Target, a TLDc domain-containing protein from Paramecium: MIFQSQNGYIFGAYSPCQWQQNLRNYVQDDTLSSFLFSQTQDQIYPLIQDRKQYAIYCNSGYGPTFGGGHDLHINANFKDGHQSLGHTYENKSSNLFGQDKPNISECEIFELKFI

Starting binder, an 86-residue minibinder: LRDVTVLSVRRAPDDPNIVEVTYEYRGRRARMFLRAITADGTRYEYIRSVDAPDVPASATRSAIIKAQLIALAGGLPNEDVEVRPL

Backbone model:
Amino acid sequence: MIFQSQNGYIFGAYSPCQWQQNLRNYVQDDTLSSFLFSQTQDQIYPLIQDRKQYAIYCNSGYGPTFGGGHDLHINANFKDGHQSLGHTYENKSSNLFGQDKPNISECEIFELKFI
Amino acid sequence: LRDVTVLSVRRAPDDPNIVEVTYEYRGRRARMFLRAITADGTRYEYIRSVDAPDVPASATRSAIIKAQLIALAGGLPNEDVEVRPL
Repeated sequence: MIFQSQNGYIFGAYSPCQWQQNLRNYVQDDTLSSFLFSQTQDQIYPLIQDRKQYAIYCNSGYGPTFGGGHDLHINANFKDGHQSLGHTYENKSSNLFGQDKPNISECEIFELKFI
Repeated sequence: LRDVTVLSVRRAPDDPNIVEVTYEYRGRRARMFLRAITADGTRYEYIRSVDAPDVPASATRSAIIKAQLIALAGGLPNEDVEVRPL
């Protein structure tokens, strides 16, 4: 997933986990390949190994949500949300939005197939 | 970002540090080659494009950004990646 905030910051996430709208629970990433990223800061925030059970959170009332903190939360309107890295994804002076709220102007979601 | 769709990221058969990126710009397929500049595969530099006669520099930059993230999601440097729009 790739997002752009109104101030031009580019950020997002990858997870191999499947999104399940009616689950109302976390999905575990056994591959340990989930990460958050800031393209603007040139930083990757990998999944913490002993927190893999919190890789994504699935709820039909939420947009894309990552981590137990939630480390990255996108509202169901795909405009607003929050970040609080460190619980499930490593925090390395993260500033995904470039500001307090994301005010998302662009969003792209795509699936990867490994061959 | 919206004008470019990355279709695949594939490792070059002869060099593990080079990836071939196939992307679409305004309904036309184009290809480019990137070289890994970090051992962990988090950064790539642009080498050249193929079949991209009318692709502006901004679209090429957007394709590079997306391709780097897709290559990172595929892991260093174990698998070719195809991208499916949702």

The site lies mostly on target β-strands. It includes the stretch from S105 to I115, along with residues such as I2, Y14, F35, F37, Q39 and D42. Every structure and outcome here, including any conclusion about binding, is computed rather than measured.

The starting binder has no reliably predicted position on the target. It is the first working design, and each trial is made from and compared with the best design so far. All mutations are in the binder.

## Trial 1

A57→D in the helix, P77→S in a loop and E82→Q in strand 5 together rank worse. Neither version docks reliably, so contacts cannot explain the difference, and the mutations are dropped.

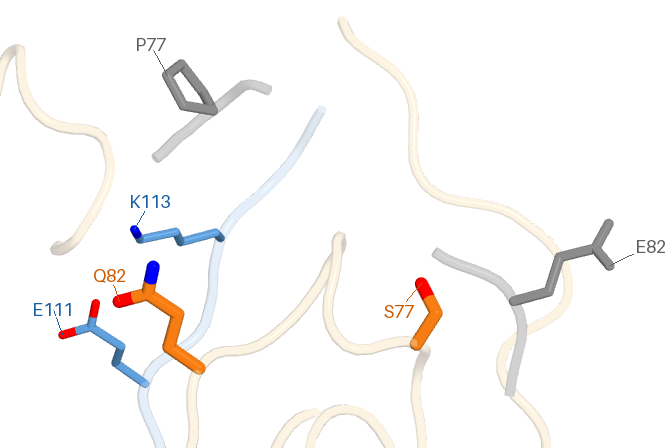
E82→Q and P77→S with target E111 and K113, the old binder laid onto the new pose; old side chains are gray, new ones orange and target residues blue. These views use one predicted model apiece and draw its polar contacts as dashes; the discussion ignores those that don't recur across predictions.

## Trial 2

Q68→R, in the helix, is predicted to improve binding and is kept. The binder now takes a definite position, with R68 hydrogen-bonding to target Q39 and forming a salt bridge with target D42. Arginine offers reach and positive charge that glutamine lacks, which probably helps anchor the helix.

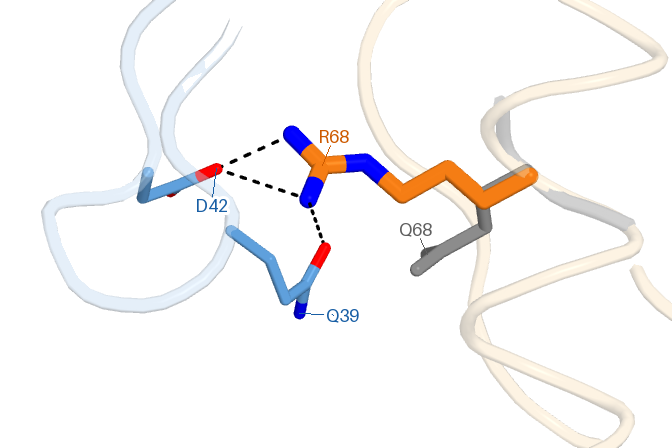
Q68→R with target Q39 and D42.

## Trial 3

With R68→M in the helix and D80→R and E82→S in strand 5, the design ranks lower and is set aside. Its placement becomes uncertain. Methionine cannot replace R68's polar bonds, a plausible cause, but the other mutations also alter residues whose backbones pair with target I115 and K113.

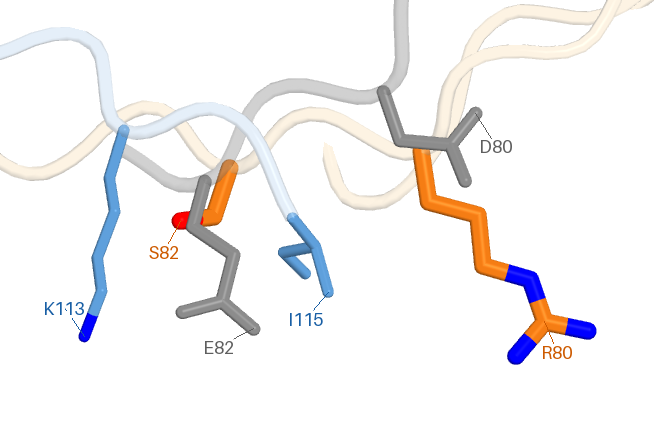
E82→S and D80→R with target K113 and I115.

## Trial 4

I65→V in the helix and E82→V in strand 5 are predicted to be deleterious and are not kept. I65 rests against target Q39, while E82 bonds to the backbone of target K113 and lies against I115. The variant has no dependable pose, and either shorter side chain could be responsible.

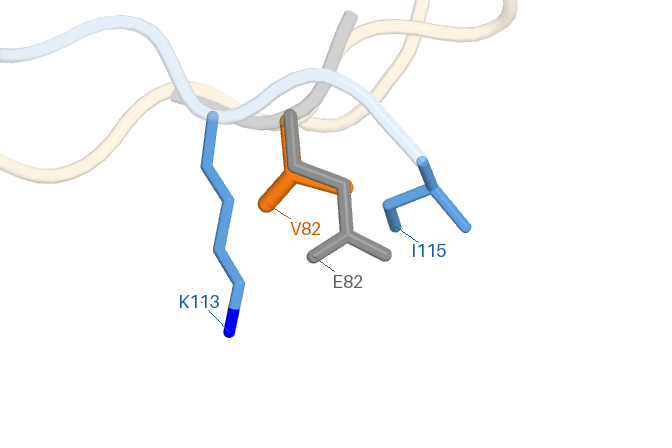
E82→V with target K113 and I115.

## Trial 5

K66→A and A73→L in the helix, with D80→G in strand 5, rank worse, leaving the working design unchanged. Docking is no longer reliable. Alanine cannot keep K66's salt bridge with target E108, leucine may crowd target Y14 and F35, and glycine may loosen the strand beside target I115. These effects cannot be separated.

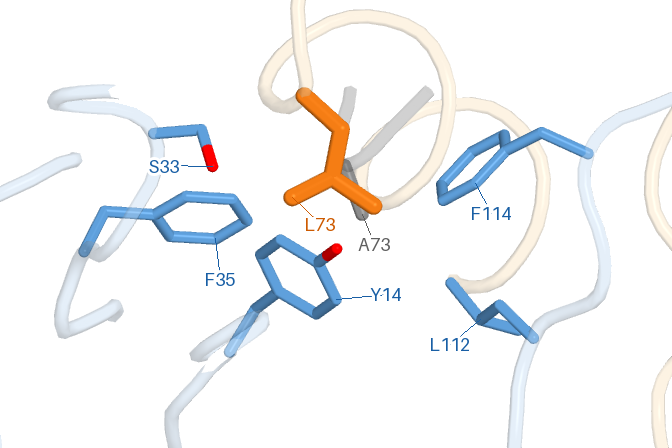
A73→L, laid onto the earlier design's pose, with target Y14, F35, L112 and F114.

## Trial 6

Predicted affinity rises with L69→F in the helix and E82→Q in strand 5, and both are carried forward. L69 touches target I2 and F37, whereas F69 also reaches A13, Y14, F35 and F110. Q82 keeps the glutamate's contacts, and binder R2 gains one with target E106. A larger ring filling an aromatic patch is the likely explanation, though it is not tested alone.

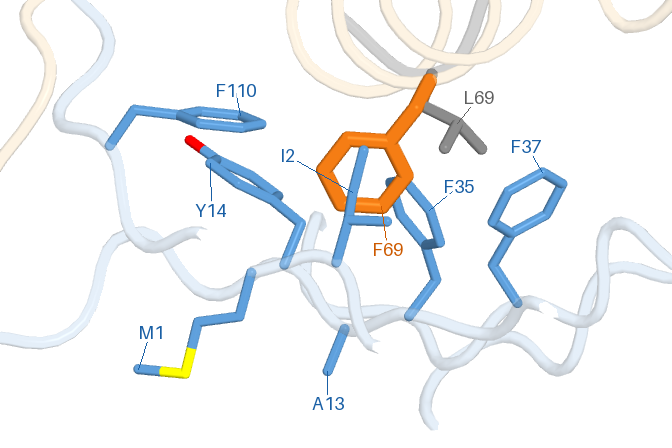
L69→F with target I2, A13, Y14, F35, F37 and F110.

## Trial 7

L1→R at the N-terminus, with D80→I and V83→Y in strand 5, ranks far lower and is discarded. The variant cannot be placed with confidence. L1 only grazes the target and D80 bonds through its backbone, but V83 sits against target F110 and L112. Tyrosine may be too bulky there, although the other mutations could contribute.

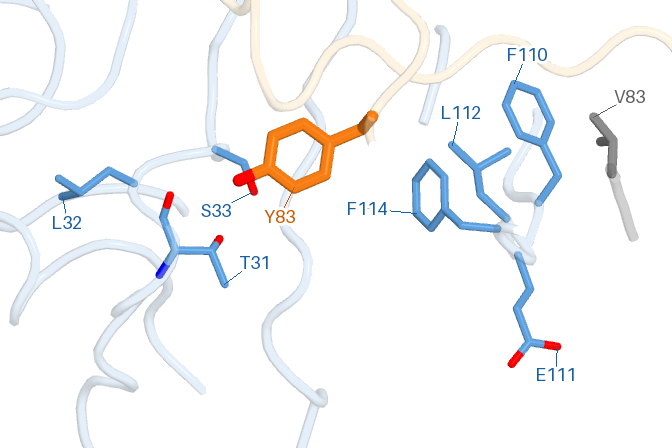
V83→Y, laid onto the earlier design's pose, with target F110, L112 and F114.

## Trial 8

G74→D in the helix and V81→E in strand 5 are predicted to impair binding severely and are dropped. G74 skims target F114, and V81 nestles against target L112 and F114. Both mutations bring negative charge to a nonpolar surface, which may explain why no clear pose remains.

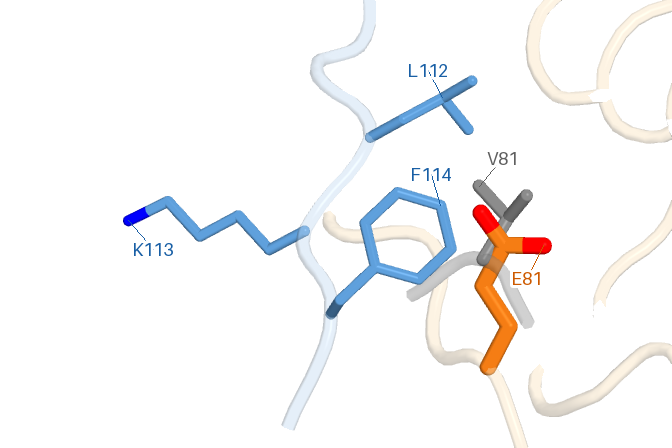
V81→E with target L112, K113 and F114.

## Trial 9

A73→K, in the helix, ranks far worse and is not kept. The alanine's methyl group fits against target Y14 and F35, whereas the lysine variant has no settled position. This spot appears unable to take a long, charged side chain.

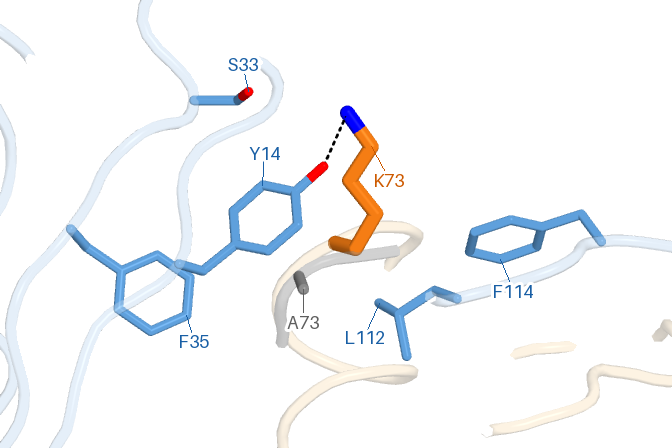
A73→K with target Y14, F35, L112 and F114.

## Trial 10

L1→M at the N-terminus, A39→P in a loop and D80→N in strand 5 rank higher and enter the working design. Where leucine only brushes the target, binder M1 lies against target I2 and I10. N80 keeps the backbone bond to target I115 and now also rests against that residue, while binder K66 gains contact with target E108. Position 39 stays off the interface. Closer packing at either position 1 or 80 could account for the gain.

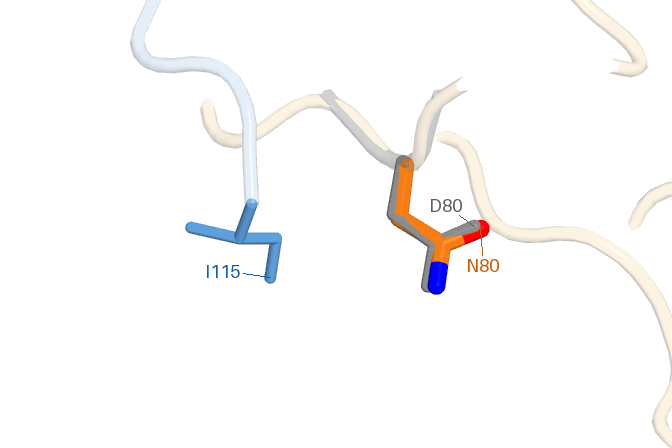
D80→N with target I115.

## Trial 11

L7→Y in strand 1 and A57→E in the helix are predicted to be deleterious and are left out. Neither position makes lasting contact with the target before or after. Binder F69 adds a contact with target M1, which does not explain the decline.

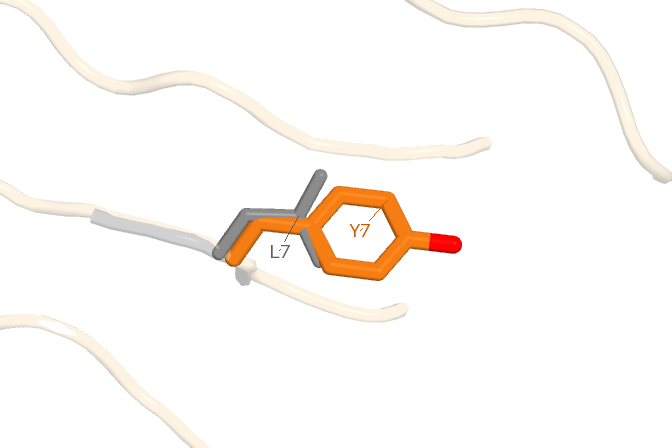
L7→Y, with no target residue close enough to draw.

## Trial 12

Predicted affinity falls with A57→E in the helix and E79→D in a loop, so the working design stands. Position 57 remains off the interface. The shorter D79 loses the glutamate's glancing contact with target F114 and I115, a small change that may not be the whole explanation.

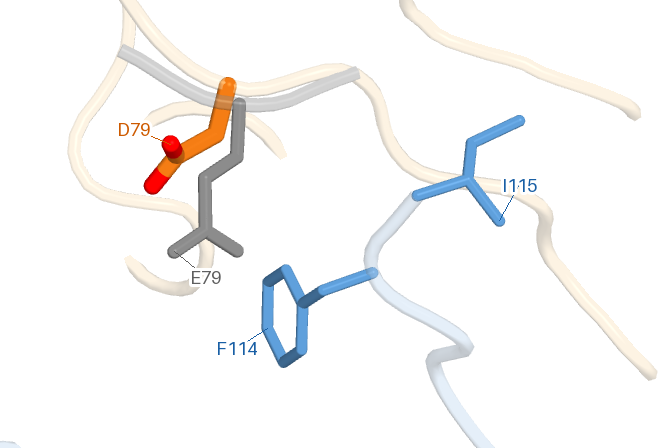
E79→D with target F114 and I115.

## Trial 13

A57→E in the helix, with L76→P and P77→S in the loop that follows, ranks better, and all three are kept. None touches the target consistently. Elsewhere, binder N78 gains contact with target F114 and binder F69 trades target I2 for Q39. Binder R2 loses a salt bridge with target E106, and binder I65 leaves target I10.

Shifting the proline may reshape the loop. That would fit A57→E also appearing in two lower-ranked variants, but no mutation is isolated.

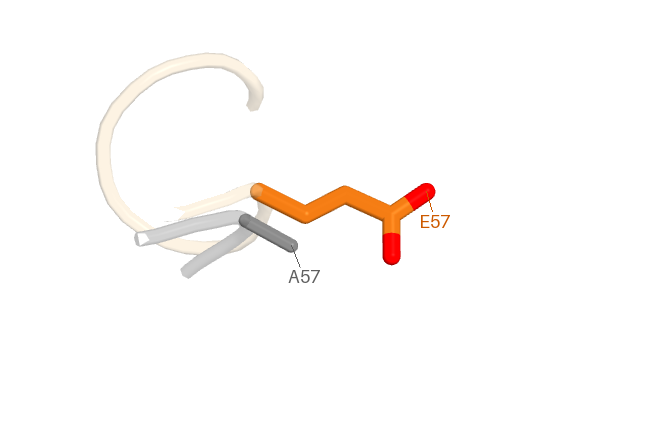
A57→E, with no target residue close enough to draw.

## Trial 14

L86→R, at the C-terminus, is predicted to be strongly deleterious and is dropped. Leucine lies against target I109, F110 and E111. Arginine keeps the backbone bond and contact with I109 but loses the other two residues. Although binder I65 and F69 pick up contacts elsewhere, the strand's end seems to need nonpolar packing as well as backbone pairing.

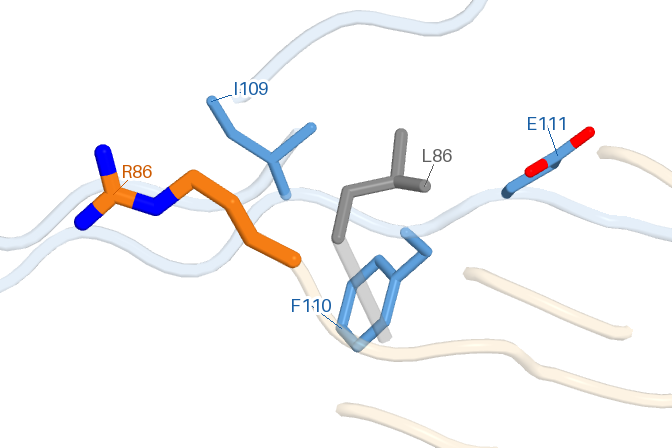
L86→R with target I109, F110 and E111.

## Trial 15

R43→N in a loop and P85→A in strand 5 are predicted to be neutral and are not adopted. R43's salt bridge with target D42 gives way to a faint contact, while position 85 still only skims target I109 and F110. The bridge may be dispensable, or offset by new contacts of binder R2 with target E106 and binder F69 with target I44.

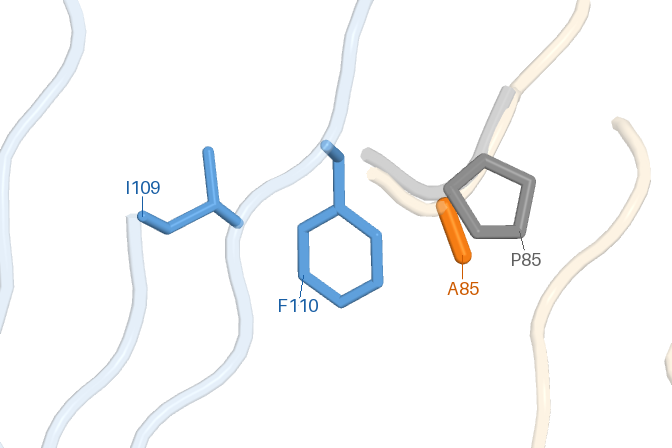
P85→A with target I109 and F110.

## Trial 16

The loop mutations T42→L and N78→A, with Q82→D in strand 5, rank lower and are not retained. Binder L42 still meets target I44, and D82 preserves the contacts with target K113 and I115. However, A78 no longer reaches target F114, and binder N80 stops resting against target I115. A looser fit around this end of the strand may outweigh the helix's added contacts with target I2, I10 and A13.

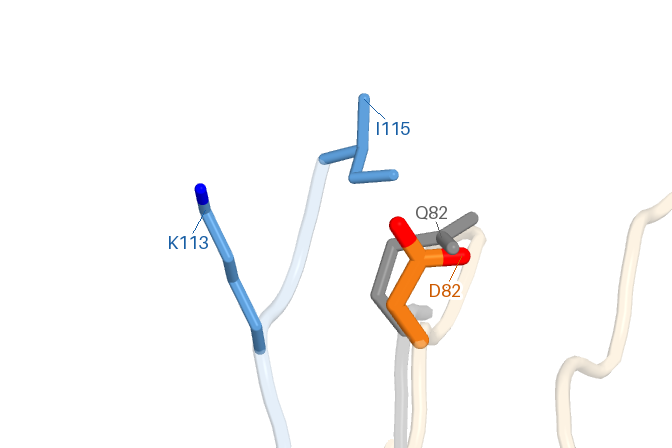
Q82→D with target K113 and I115.

## Trial 17

Predicted affinity falls sharply with R43→Q in a loop and F69→K in the helix, and both are discarded. The variant does not dock reliably. F69 lies against target F37 and Q39, and lysine would bring charge into a largely aromatic patch. It is the likelier cause, since R43's salt bridge with target D42 is also lost in neutral trial 15.

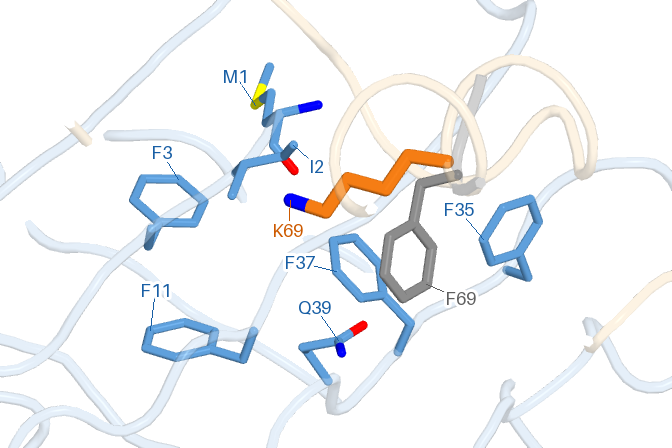
F69→K, laid onto the earlier design's pose, with target I2, F35, F37 and Q39.

## Trial 18

A73→S, in the helix, ranks far worse and is not kept. Serine holds the contact with target Y14 but loses F35. Contacts also shift elsewhere, including a restored salt bridge between binder R2 and target E106. Together with the lysine result, this suggests that position 73 needs a nonpolar side chain, since even a small polar one fares badly.

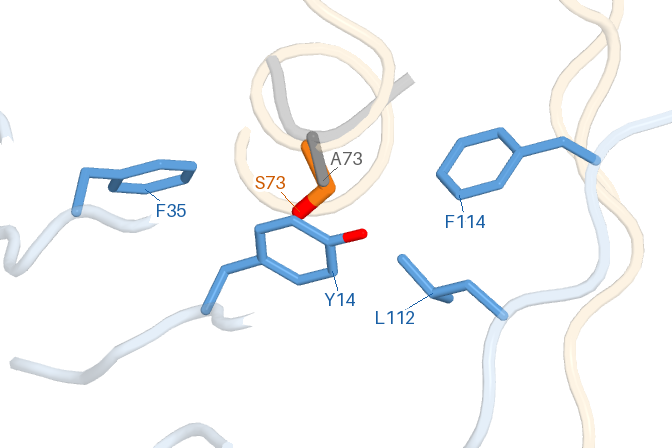
A73→S with target Y14, F35, L112 and F114.

## Trial 19

V4→I in a loop and A30→V in strand 3 are predicted to be beneficial and are kept. Position 4 only grazes target E108 in both versions, and position 30 stays off the interface. Binder I65 regains target I10, and binder F69 exchanges target Q39 for I2 and A13. The same shifts occur in lower-ranked variants, so contacts do not explain the gain.

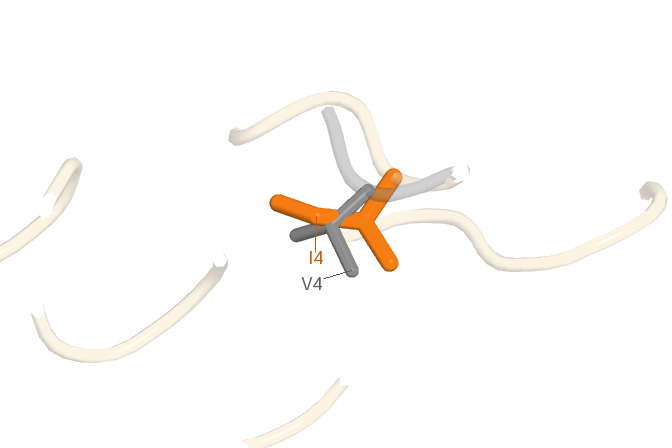
V4→I, with no target residue close enough to draw.

## The final design

The design from trial 19 is the best overall. It ranks far better than the start and has a confidently predicted interface. It carries L1→M, V4→I, A30→V, A39→P, A57→E, Q68→R, L69→F, L76→P, P77→S, D80→N and E82→Q.

Final sequence: MRDITVLSVRRAPDDPNIVEVTYEYRGRRVRMFLRAITPDGTRYEYIRSVDAPDVPESATRSAIIKARFIALAGGPSNENVQVRPL

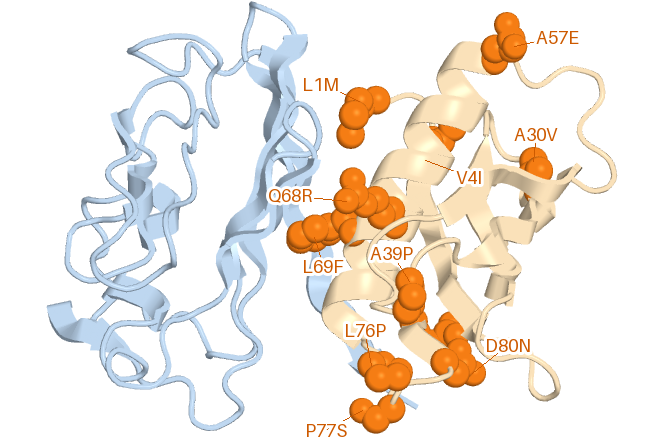
The final complex, with the target pale blue, the binder pale orange and side chains that differ from the start as orange spheres.

## What this target wants

The predictions favor a helix and a strand sharing one hydrophobic surface. On the binder's helix, aromatic F69 covers target I2, A13, Y14, F35, F37 and F110, and small, nonpolar A73 fits against target Y14 and F35. Binder I65, I70 and L72 extend this packing. Positive side chains suit the acidic rim, with binder R68 pairing with target D42 and binder K66 with target E108. Of these two, only R68 is tested alone.

Binder N80, Q82, R84 and L86 form backbone hydrogen bonds with target I115, K113, E111 and I109, respectively. Between them, the binder's valines at 81 and 83 meet target F110, L112 and F114, and a nonpolar leucine is favored at 86. Uncharged amides at 80 and 82 and methionine at 1 are retained, though each arrives with other mutations.

The clearest things to avoid, on these predictions, are lysine or serine at binder position 73 and arginine at 86. Combined mutations also argue against charge at 69, 74 or 81, extra bulk at 73 or 83, and the loss of R68.